Recognition of a Gyd domain protein by a designed minibinder

The exposed face of a β-sheet poses a double chemical problem. Its nonpolar side chains need a cover of matching shape, while the backbone groups along its edges need hydrogen-bond partners in proper register. The site on this Gyd domain protein from Halobacteriales was such a surface, bordered by charged residues and hydrophobic helices.

The target sequence was: MQTWVALVEVVDGEFQDLQELASLWGDINIELEEVDAELQETYALLGRYDFLVVFEAPDRESVFEVSLAAERHGLDMDSMEGVPIEDFGGLVGE

The starting minibinder, of 76 residues, was: SNPLAAFARPWNSPEHPRYQALLVLAEKGWLVVVERLPGDDDPDERDEYELVVMAPASMTIDQAEAVAEAAIAALA

Computed backbone of the complex, before any changes:
Amino acid sequence: MQTWVALVEVVDGEFQDLQELASLWGDINIELEEVDAELQETYALLGRYDFLVVFEAPDRESVFEVSLAAERHGLDMDSMEGVPIEDFGGLVGE
Amino acid sequence: SNPLAAFARPWNSPEHPRYQALLVLAEKGWLVVVERLPGDDDPDERDEYELVVMAPASMTIDQAEAVAEAAIAALA
């Protein structure tokens, strides 16, 4: 299992209040569990992107399935593996 | 469950104008999201997310900006 971080945009849909957003992410979380992924955190962002999502997934196949789940709900998800700062060699020291 | 609200603070590299970072303080700590912006000399180039560095929540925003600067310098 590795940590993945995604920036998310709403590209199709009319999610207008917090209850609709909670239901959306609840449904997506259920779908993620079906592909061995686990939704950890969801943030509503101010600015260019609509959400930032942190999730756990075991491999790139599961991450692809996560993206398909998001697309079924009118979301565009761009995912990237999260790198702990201690693994990013020398950043803190310089 | 309901999404938490967060602010994605942009940070632009003065030394590497092709790169921008988004600084997000999440519950697990800082998420420093680095993207490479499209170049003027390649109109088919898209925005690409190069890297996310996960750093401790104990860092100040100035320290998170230093992480962004170092990550961009390593990629550029």
């Amino acid at each position: 299992m590795q940590t993945w971080v995604a920036l998310v945009e709403v590209v199709d849909g009319e999610f207008q209040d917090l209850q609709e957003l909670a239901s959306l992410w609840g449904d997506i979380n259920i779908e993620l569990e079906e592909v061995d992924a686990e939704l950890q955190e969801t943030y509503a962002l101010l600015g260019r992107y609509d959400f930032l999502v942190v999730f756990e997934a075991p491999d790139r196949e599961s991450v692809f399935e996560v993206s398909l789940a998001a697309e079924r709900h009118g979301l565009d998800m761009d995912s990237m593996e999260g790198v702990p700062i201690e693994d990013f060699g020398g950043l803190v020291g310089e | 469950s309901n999404p938490l609200a967060a602010f994605a603070r942009p940070w632009n590299s003065p030394e590497h104008p092709r790169y921008q970072a988004l600084l997000v303080l999440a519950e697990k700590g800082w998420l420093v999201v680095v993207e490479r912006l499209p170049g003027d000399d390649d109109p088919d180039e898209r925005d690409e997310y190069e890297l996310v560095v996960m750093a401790p929540a104990s860092m100040t925003i100035d320290q998170a900006e230093a992480v962004a600067e170092a990550a961009i310098a390593a990629l550029a």

All structures and binding outcomes described here were predicted by computation, and none was measured.

In the starting model, binder Leu4 and Ala6 paired with the target backbone at Thr42 and Ala44, while binder Val52 and Met54 did so at target Val83 and Ile85. The binder's middle strands covered the sheet, and its helix lay against target Ile85, Phe88 and Leu91. Each trial applied one or more swaps, chosen by a script, to the working design, meaning the best design so far.

Trial 1, V52F, was predicted to bind far more weakly. Binder Val52, on the fifth strand, had rested against target Val5 and Met80. Phenylalanine kept these contacts and the backbone bond to target Val83, and also reached Thr3, Trp4, Glu81 and Gly82. However, binder Leu51 lost target Phe88, and binder Met54 lost target Thr3 and Gly82. The bulky ring probably made its contacts by displacing its neighbours.

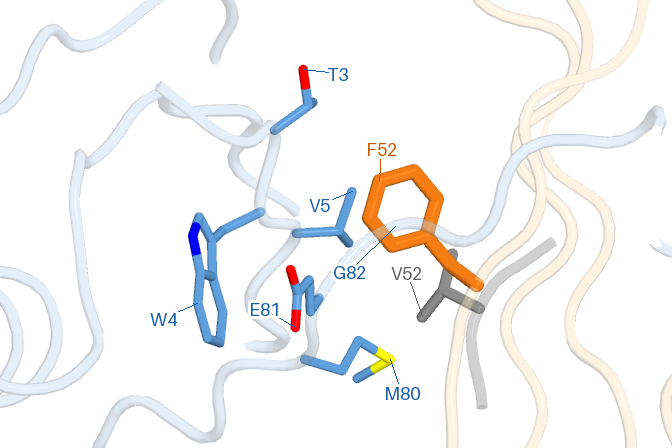
The V52F swap, with the old side chain gray, the new one orange, and target residues including Thr3, Val5 and Met80 blue. The close-ups each come from a single predicted structure, whose polar contacts are dashed; the discussion ignores those that don't recur across predictions.

Trial 2 combined E35K with V52M, and predicted binding was again far weaker. Binder Glu35, on the fourth strand, had formed a salt bridge with target Arg48 and a hydrogen bond with target Tyr49. The variant could not be placed reliably, so the cause could have been the reversed charge, the longer side chain at position 52, or both.

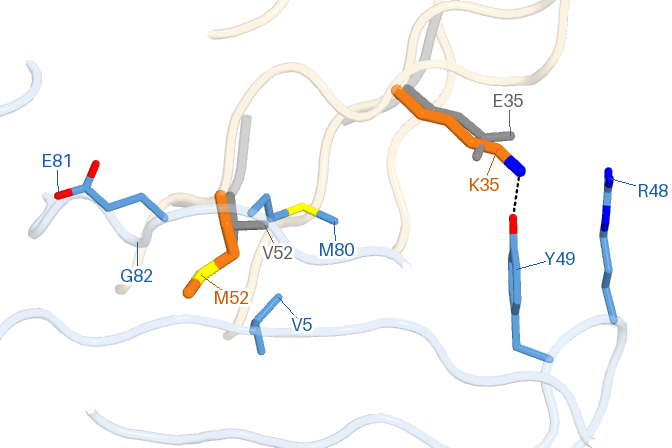
V52M and E35K beside target Val5, Arg48, Tyr49 and Met80.

In trial 3, K28S left predicted binding about the same. Lys28, in a binder loop, had hydrogen-bonded to target Gln40. Serine bonded to the adjacent Glu41 instead, and binder Glu27 no longer lay near that like charge. One polar contact apparently stood in for another, and the swap was not kept.

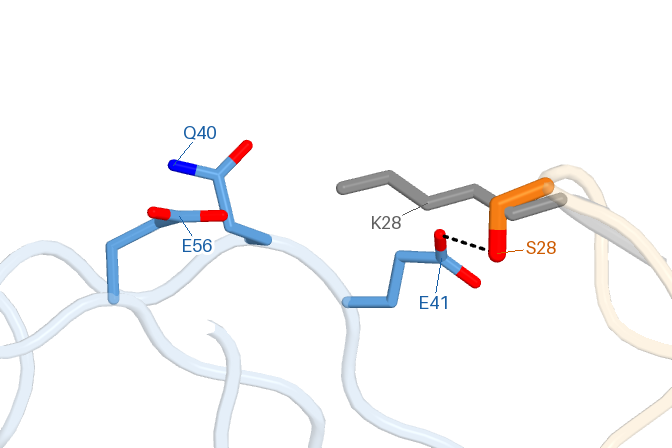
K28S with target Gln40, Glu41 and Glu56.

Trial 4 brought together A26F, Y49V and V52E, and the variant was expected to bind far more weakly. Ala26, in a binder loop, had touched target Tyr43, while the binder's Tyr49, on the fifth strand, had covered target Leu7, Asp78 and Met80. No dependable model emerged. Burying a carboxylate in the nonpolar surroundings of position 52 was a plausible cost, though inseparable from the changes in size at the other positions.

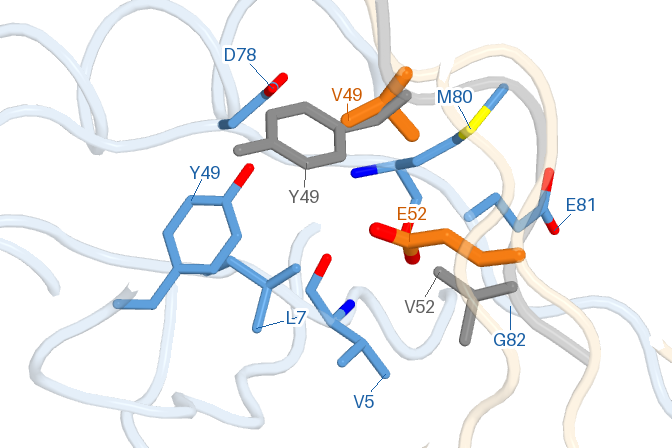
V52E and Y49V near target Val5, Leu7, Asp78 and Met80.

The L4I swap of trial 5 made no appreciable difference to predicted binding. On the binder's first strand, isoleucine reproduced leucine's backbone hydrogen bonds to target Thr42 and Ala44 and its contact with Tyr43, as might be expected where the main chain does much of the work. Elsewhere, binder Arg46 gained a salt bridge to target Asp76 and binder Lys28 lost its hydrogen bond. Leucine stayed.

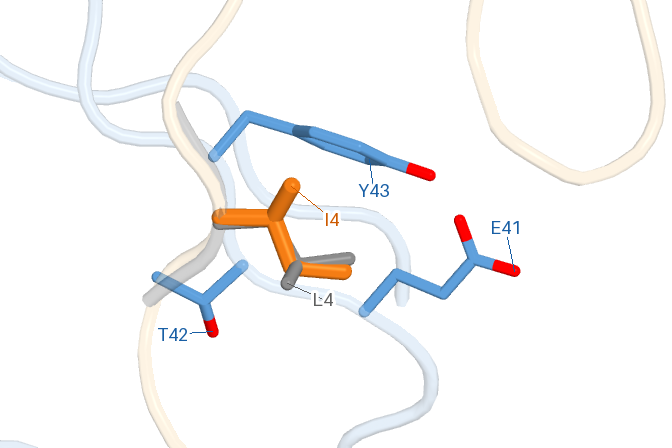
L4I alongside target Glu41, Thr42 and Tyr43.

With A6R, L51A and M54P, trial 6 was predicted to bind far more weakly. Binder Ala6 had lain against target Tyr43, binder Leu51 against target Val83 and Phe88, and binder Met54 had paired with the target backbone at Val83 and Ile85. The new contacts were uncertain. Proline lacks an amide hydrogen and may have broken the pairing, but crowding by arginine or the loss of leucine's bulk could also have mattered.

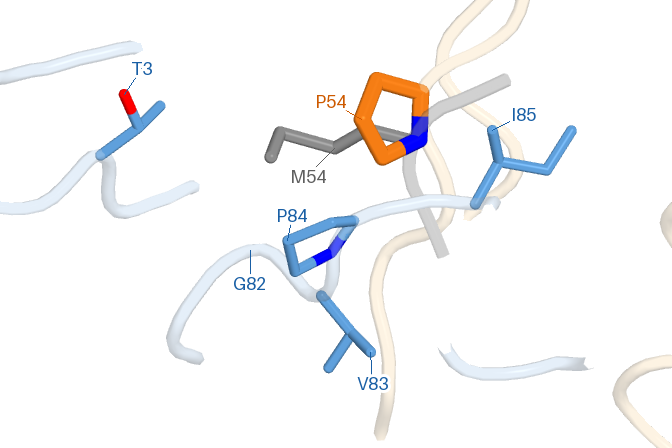
M54P with target Thr3 and the stretch from Gly82 to Ile85.

Trial 7 introduced V52L, P56G and V67K, and computed binding weakened greatly. Binder Val67, on the helix, had nestled against target Ile85, which Pro56 in a binder loop only grazed. Lysine may have brought charge into this hydrophobic patch, and leucine may have overfilled the space at position 52, but there was no trustworthy structure to decide between them.

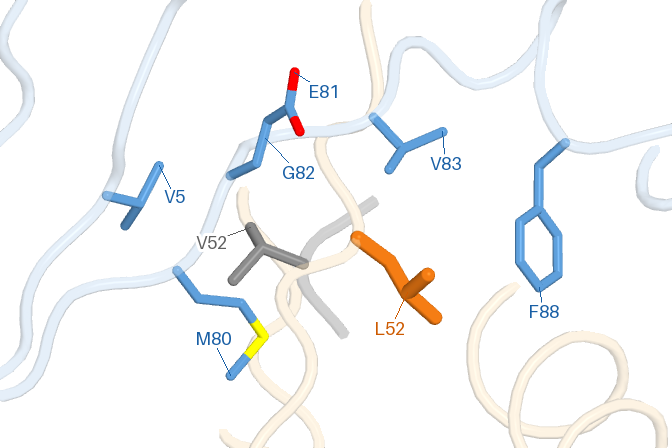
V52L, with the variant laid onto the earlier design's pose, among target Val5, Met80, Val83 and Phe88.

Trial 8 paired E35K with E50Q and was predicted to bind about as tightly as the working design, which was retained. Binder Lys35 gave up glutamate's salt bridge and hydrogen bond and sat near the like charge of target Arg48. Binder position 50, on the fifth strand, only brushed target Met80 before and after. This tolerance of the charge reversal suggested that V52M had been the main liability in trial 2.

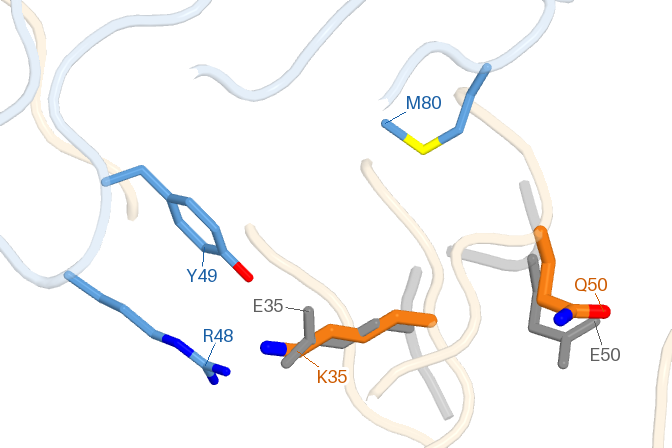
E35K and E50Q with target Arg48, Tyr49 and Met80.

In trial 9, P3K, E50K and A55R gave far weaker predicted binding. Pro3, in a binder loop, had contacted target Leu21 and Thr42, and Ala55, on the binder's fifth strand, had met target Ile85. Long cationic side chains probably suited these largely nonpolar spots poorly, although the variant's placement was unresolved and no single swap could be blamed.

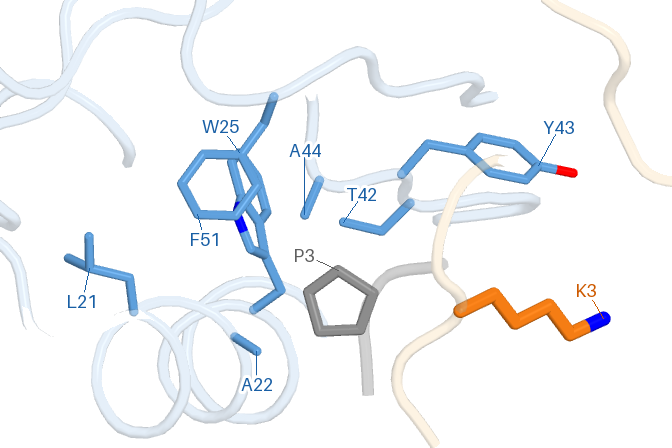
P3K amid target Leu21, Trp25, Thr42 and Phe51.

Trial 10, comprising A5E, L22M and A74S, left modelled binding essentially unchanged and was set aside. Binder residue 5, on the first strand, remained marginal to target Ala44. Binder residue 22, on the third strand, shifted from target Tyr49 to Leu7, and Ser74 on the binder helix still touched target Phe88. Binder Pro3 gained target Phe51, while the salt bridge from binder Glu35 again appeared dispensable.

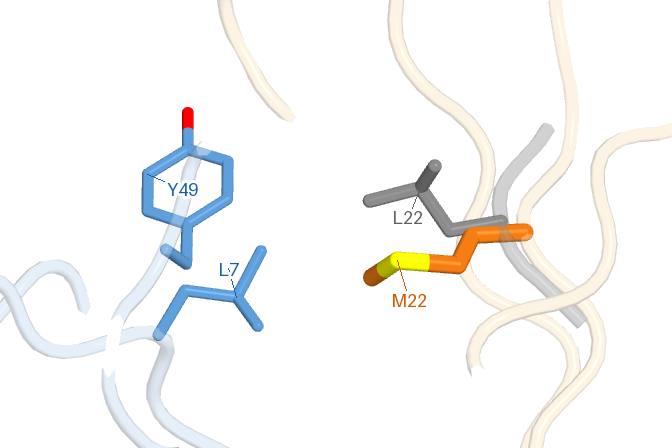
L22M with target Leu7 and Tyr49.

Trial 11, A74Y, was predicted to bind more tightly and became the working design. Like alanine, tyrosine met target Phe88, but it offered a broad aromatic surface that probably covered this hydrophobic helix better. Distant adjustments may have contributed: binder Pro3 reached target Trp25, and the binder's Tyr49 touched target Ser79 and hydrogen-bonded to the backbone of Val5. The gain came although binder Glu35 lost its salt bridge and binder Val52 lost contact with target Met80.

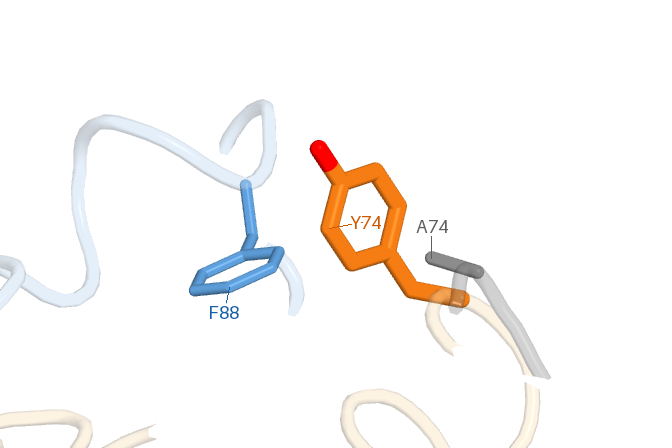
A74Y beside target Phe88.

Trial 12 added D47Y, and the result was expected to bind more weakly. Asp47, in a binder loop, had formed a salt bridge with target Arg48, whereas tyrosine simply leaned on it. Binder Val52 regained target Met80, but the binder's Tyr49 lost its new contacts and binder Glu35 no longer pressed against the target's Tyr49. The large ring may have disturbed its surroundings, and the swap was dropped.

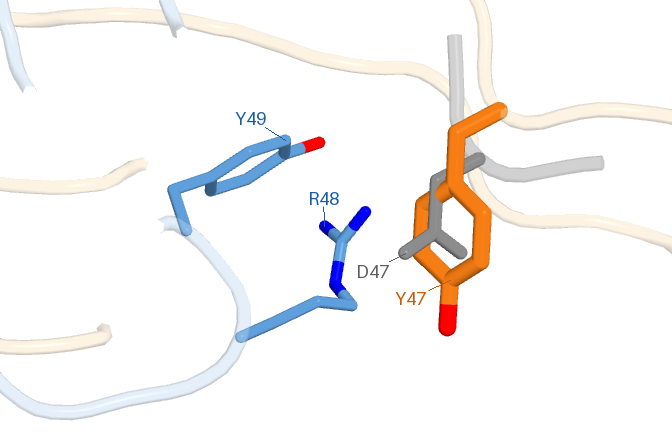
D47Y next to target Arg48 and Tyr49.

Trial 13 combined L4R with D47P, and predicted binding tightened, so both were carried forward. Binder Arg4 preserved the backbone pairing and the contact with target Tyr43. Binder Pro47 rested on target Arg48, and binder Arg46 gained a salt bridge to target Glu9. Since proline, like tyrosine, removed the aspartate's salt bridge, that bridge was apparently not essential. Proline may have steadied the loop, or the more positive charge may have suited this acidic target, but neither swap was tested alone.

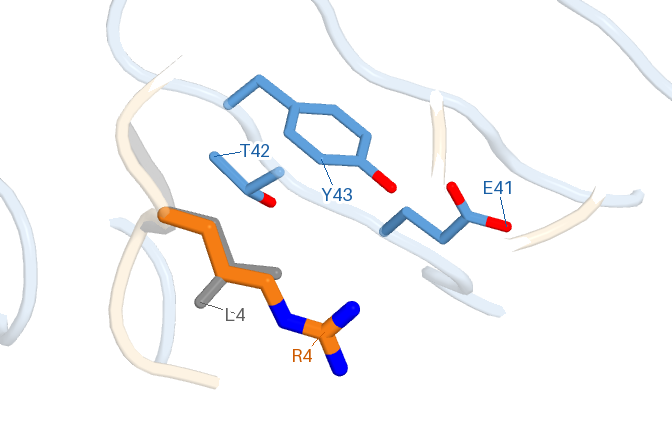
L4R alongside target Glu41, Thr42 and Tyr43.

In trial 14, K28R, V33I and Y49I yielded a variant predicted to bind more tightly, which became the working design. Where lysine had by then made only glancing contact, binder Arg28 formed a salt bridge with target Glu41 and lay against Val54. Binder Ile33, on the fourth strand, kept target Leu7 and added Val5. Binder Ile49 gave up target Val5 and Ser79, retained Leu7, Asp78 and Met80, and made a backbone hydrogen bond to Asp78. Binder Leu51 and Val52 also gained contacts, though binder Arg46 lost its bridge to target Glu9. A closer aliphatic fit and the new ion pair were both plausible contributors.

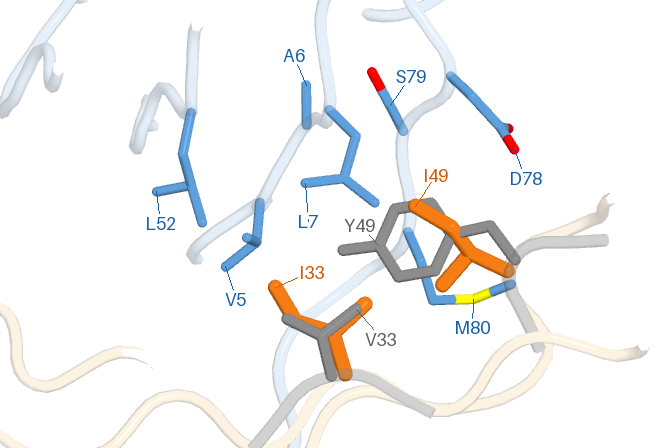
Y49I and V33I over target Val5, Leu7, Asp78 and Met80.

Trial 15, E27F with R28W, weakened predicted binding and was not adopted. In the binder loop, Phe27 kept the backbone hydrogen bond to target Tyr43, but Trp28 scarcely reached target Glu41, forfeiting arginine's salt bridge and packing. Binder Arg4 took up a bridge to that glutamate, which seemingly did not compensate. Binder Met59 and Val67 also lost target Ile85, so the cost may not have been purely local.

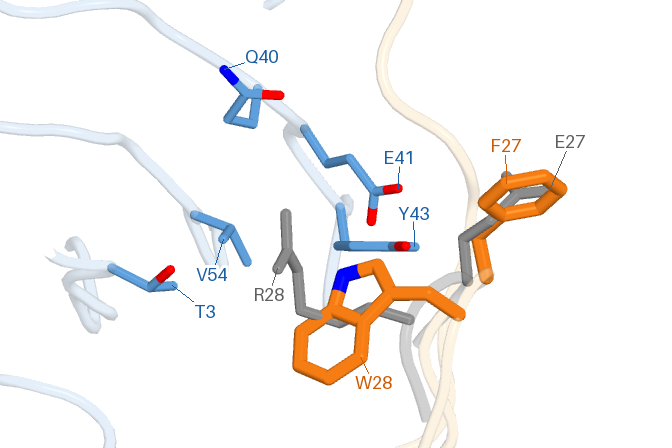
R28W and E27F near target Gln40, Glu41, Tyr43 and Val54.

Trial 16 applied E35I, V52E and Y74M, and was predicted to bind far more weakly. In the working design, binder Glu35 had hydrogen-bonded to target Tyr49, binder Val52 had fitted against target Val5, Met80 and Gly82, and binder Tyr74 had settled on target Leu91 and Val92. The variant found no convincing arrangement. Glutamate at position 52 was again a likely culprit, though the other swaps could have shared the blame.

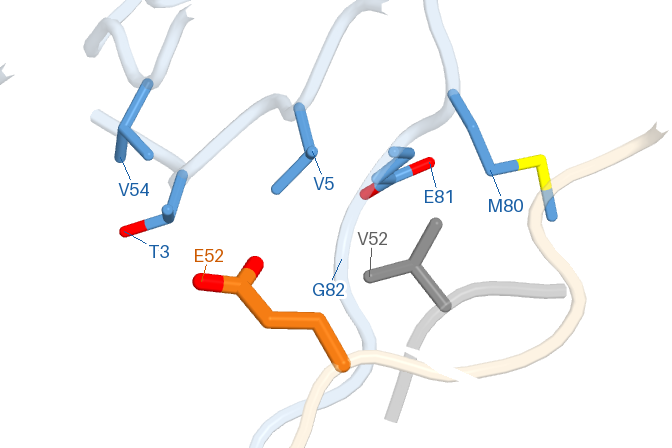
V52E among target Thr3, Val5, Met80 and Gly82.

The best design was therefore that of trial 14, which carried L4R, K28R, V33I, D47P, Y49I and A74Y and was predicted to bind far more tightly than the start, with a confidently modelled interface.

Its sequence was: SNPRAAFARPWNSPEHPRYQALLVLAERGWLVIVERLPGDDDPDERPEIELVVMAPASMTIDQAEAVAEAAIAYLA

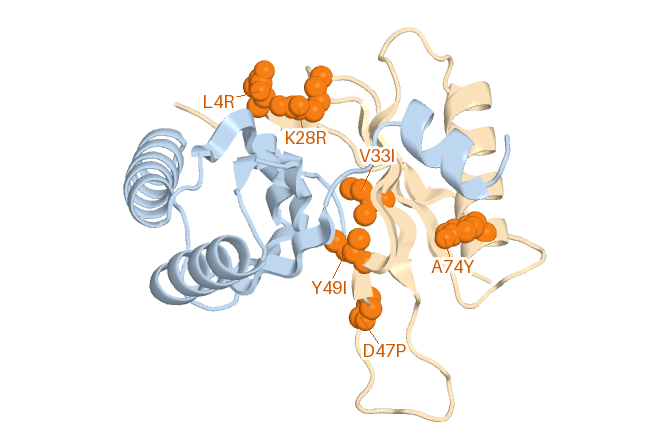
The final complex, with the target pale blue, the binder pale orange, and side chains that differ from the start as orange spheres.

The predictions favored a binder that paired its backbone with both sides of the site, through positions 4 and 6 at target Thr42 and Ala44, and positions 52 and 54 at target Val83 and Ile85. Position 4 accepted leucine, isoleucine or arginine, whereas position 52 appeared to need compact valine. Every variant with a larger or charged residue there was predicted to bind far more weakly, though only phenylalanine was tried alone. Between these edges, the favored design laid aliphatic Leu31, Ile33 and Ile49 across the sheet, while its Pro3, Leu51, Val53, Val67 and Tyr74 covered the target's hydrophobic helices.

At the rim, the predictions favored arginine at binder position 28, facing target Glu41, and proline at 47, each as part of a combination, while the charge at 35 mattered little. They disfavored tyrosine at 47 and paired aromatics at 27 and 28. Less certainly, they argued against proline within the paired fifth strand and against charged side chains at positions 3, 55 and 67, where the target offered mostly nonpolar surface.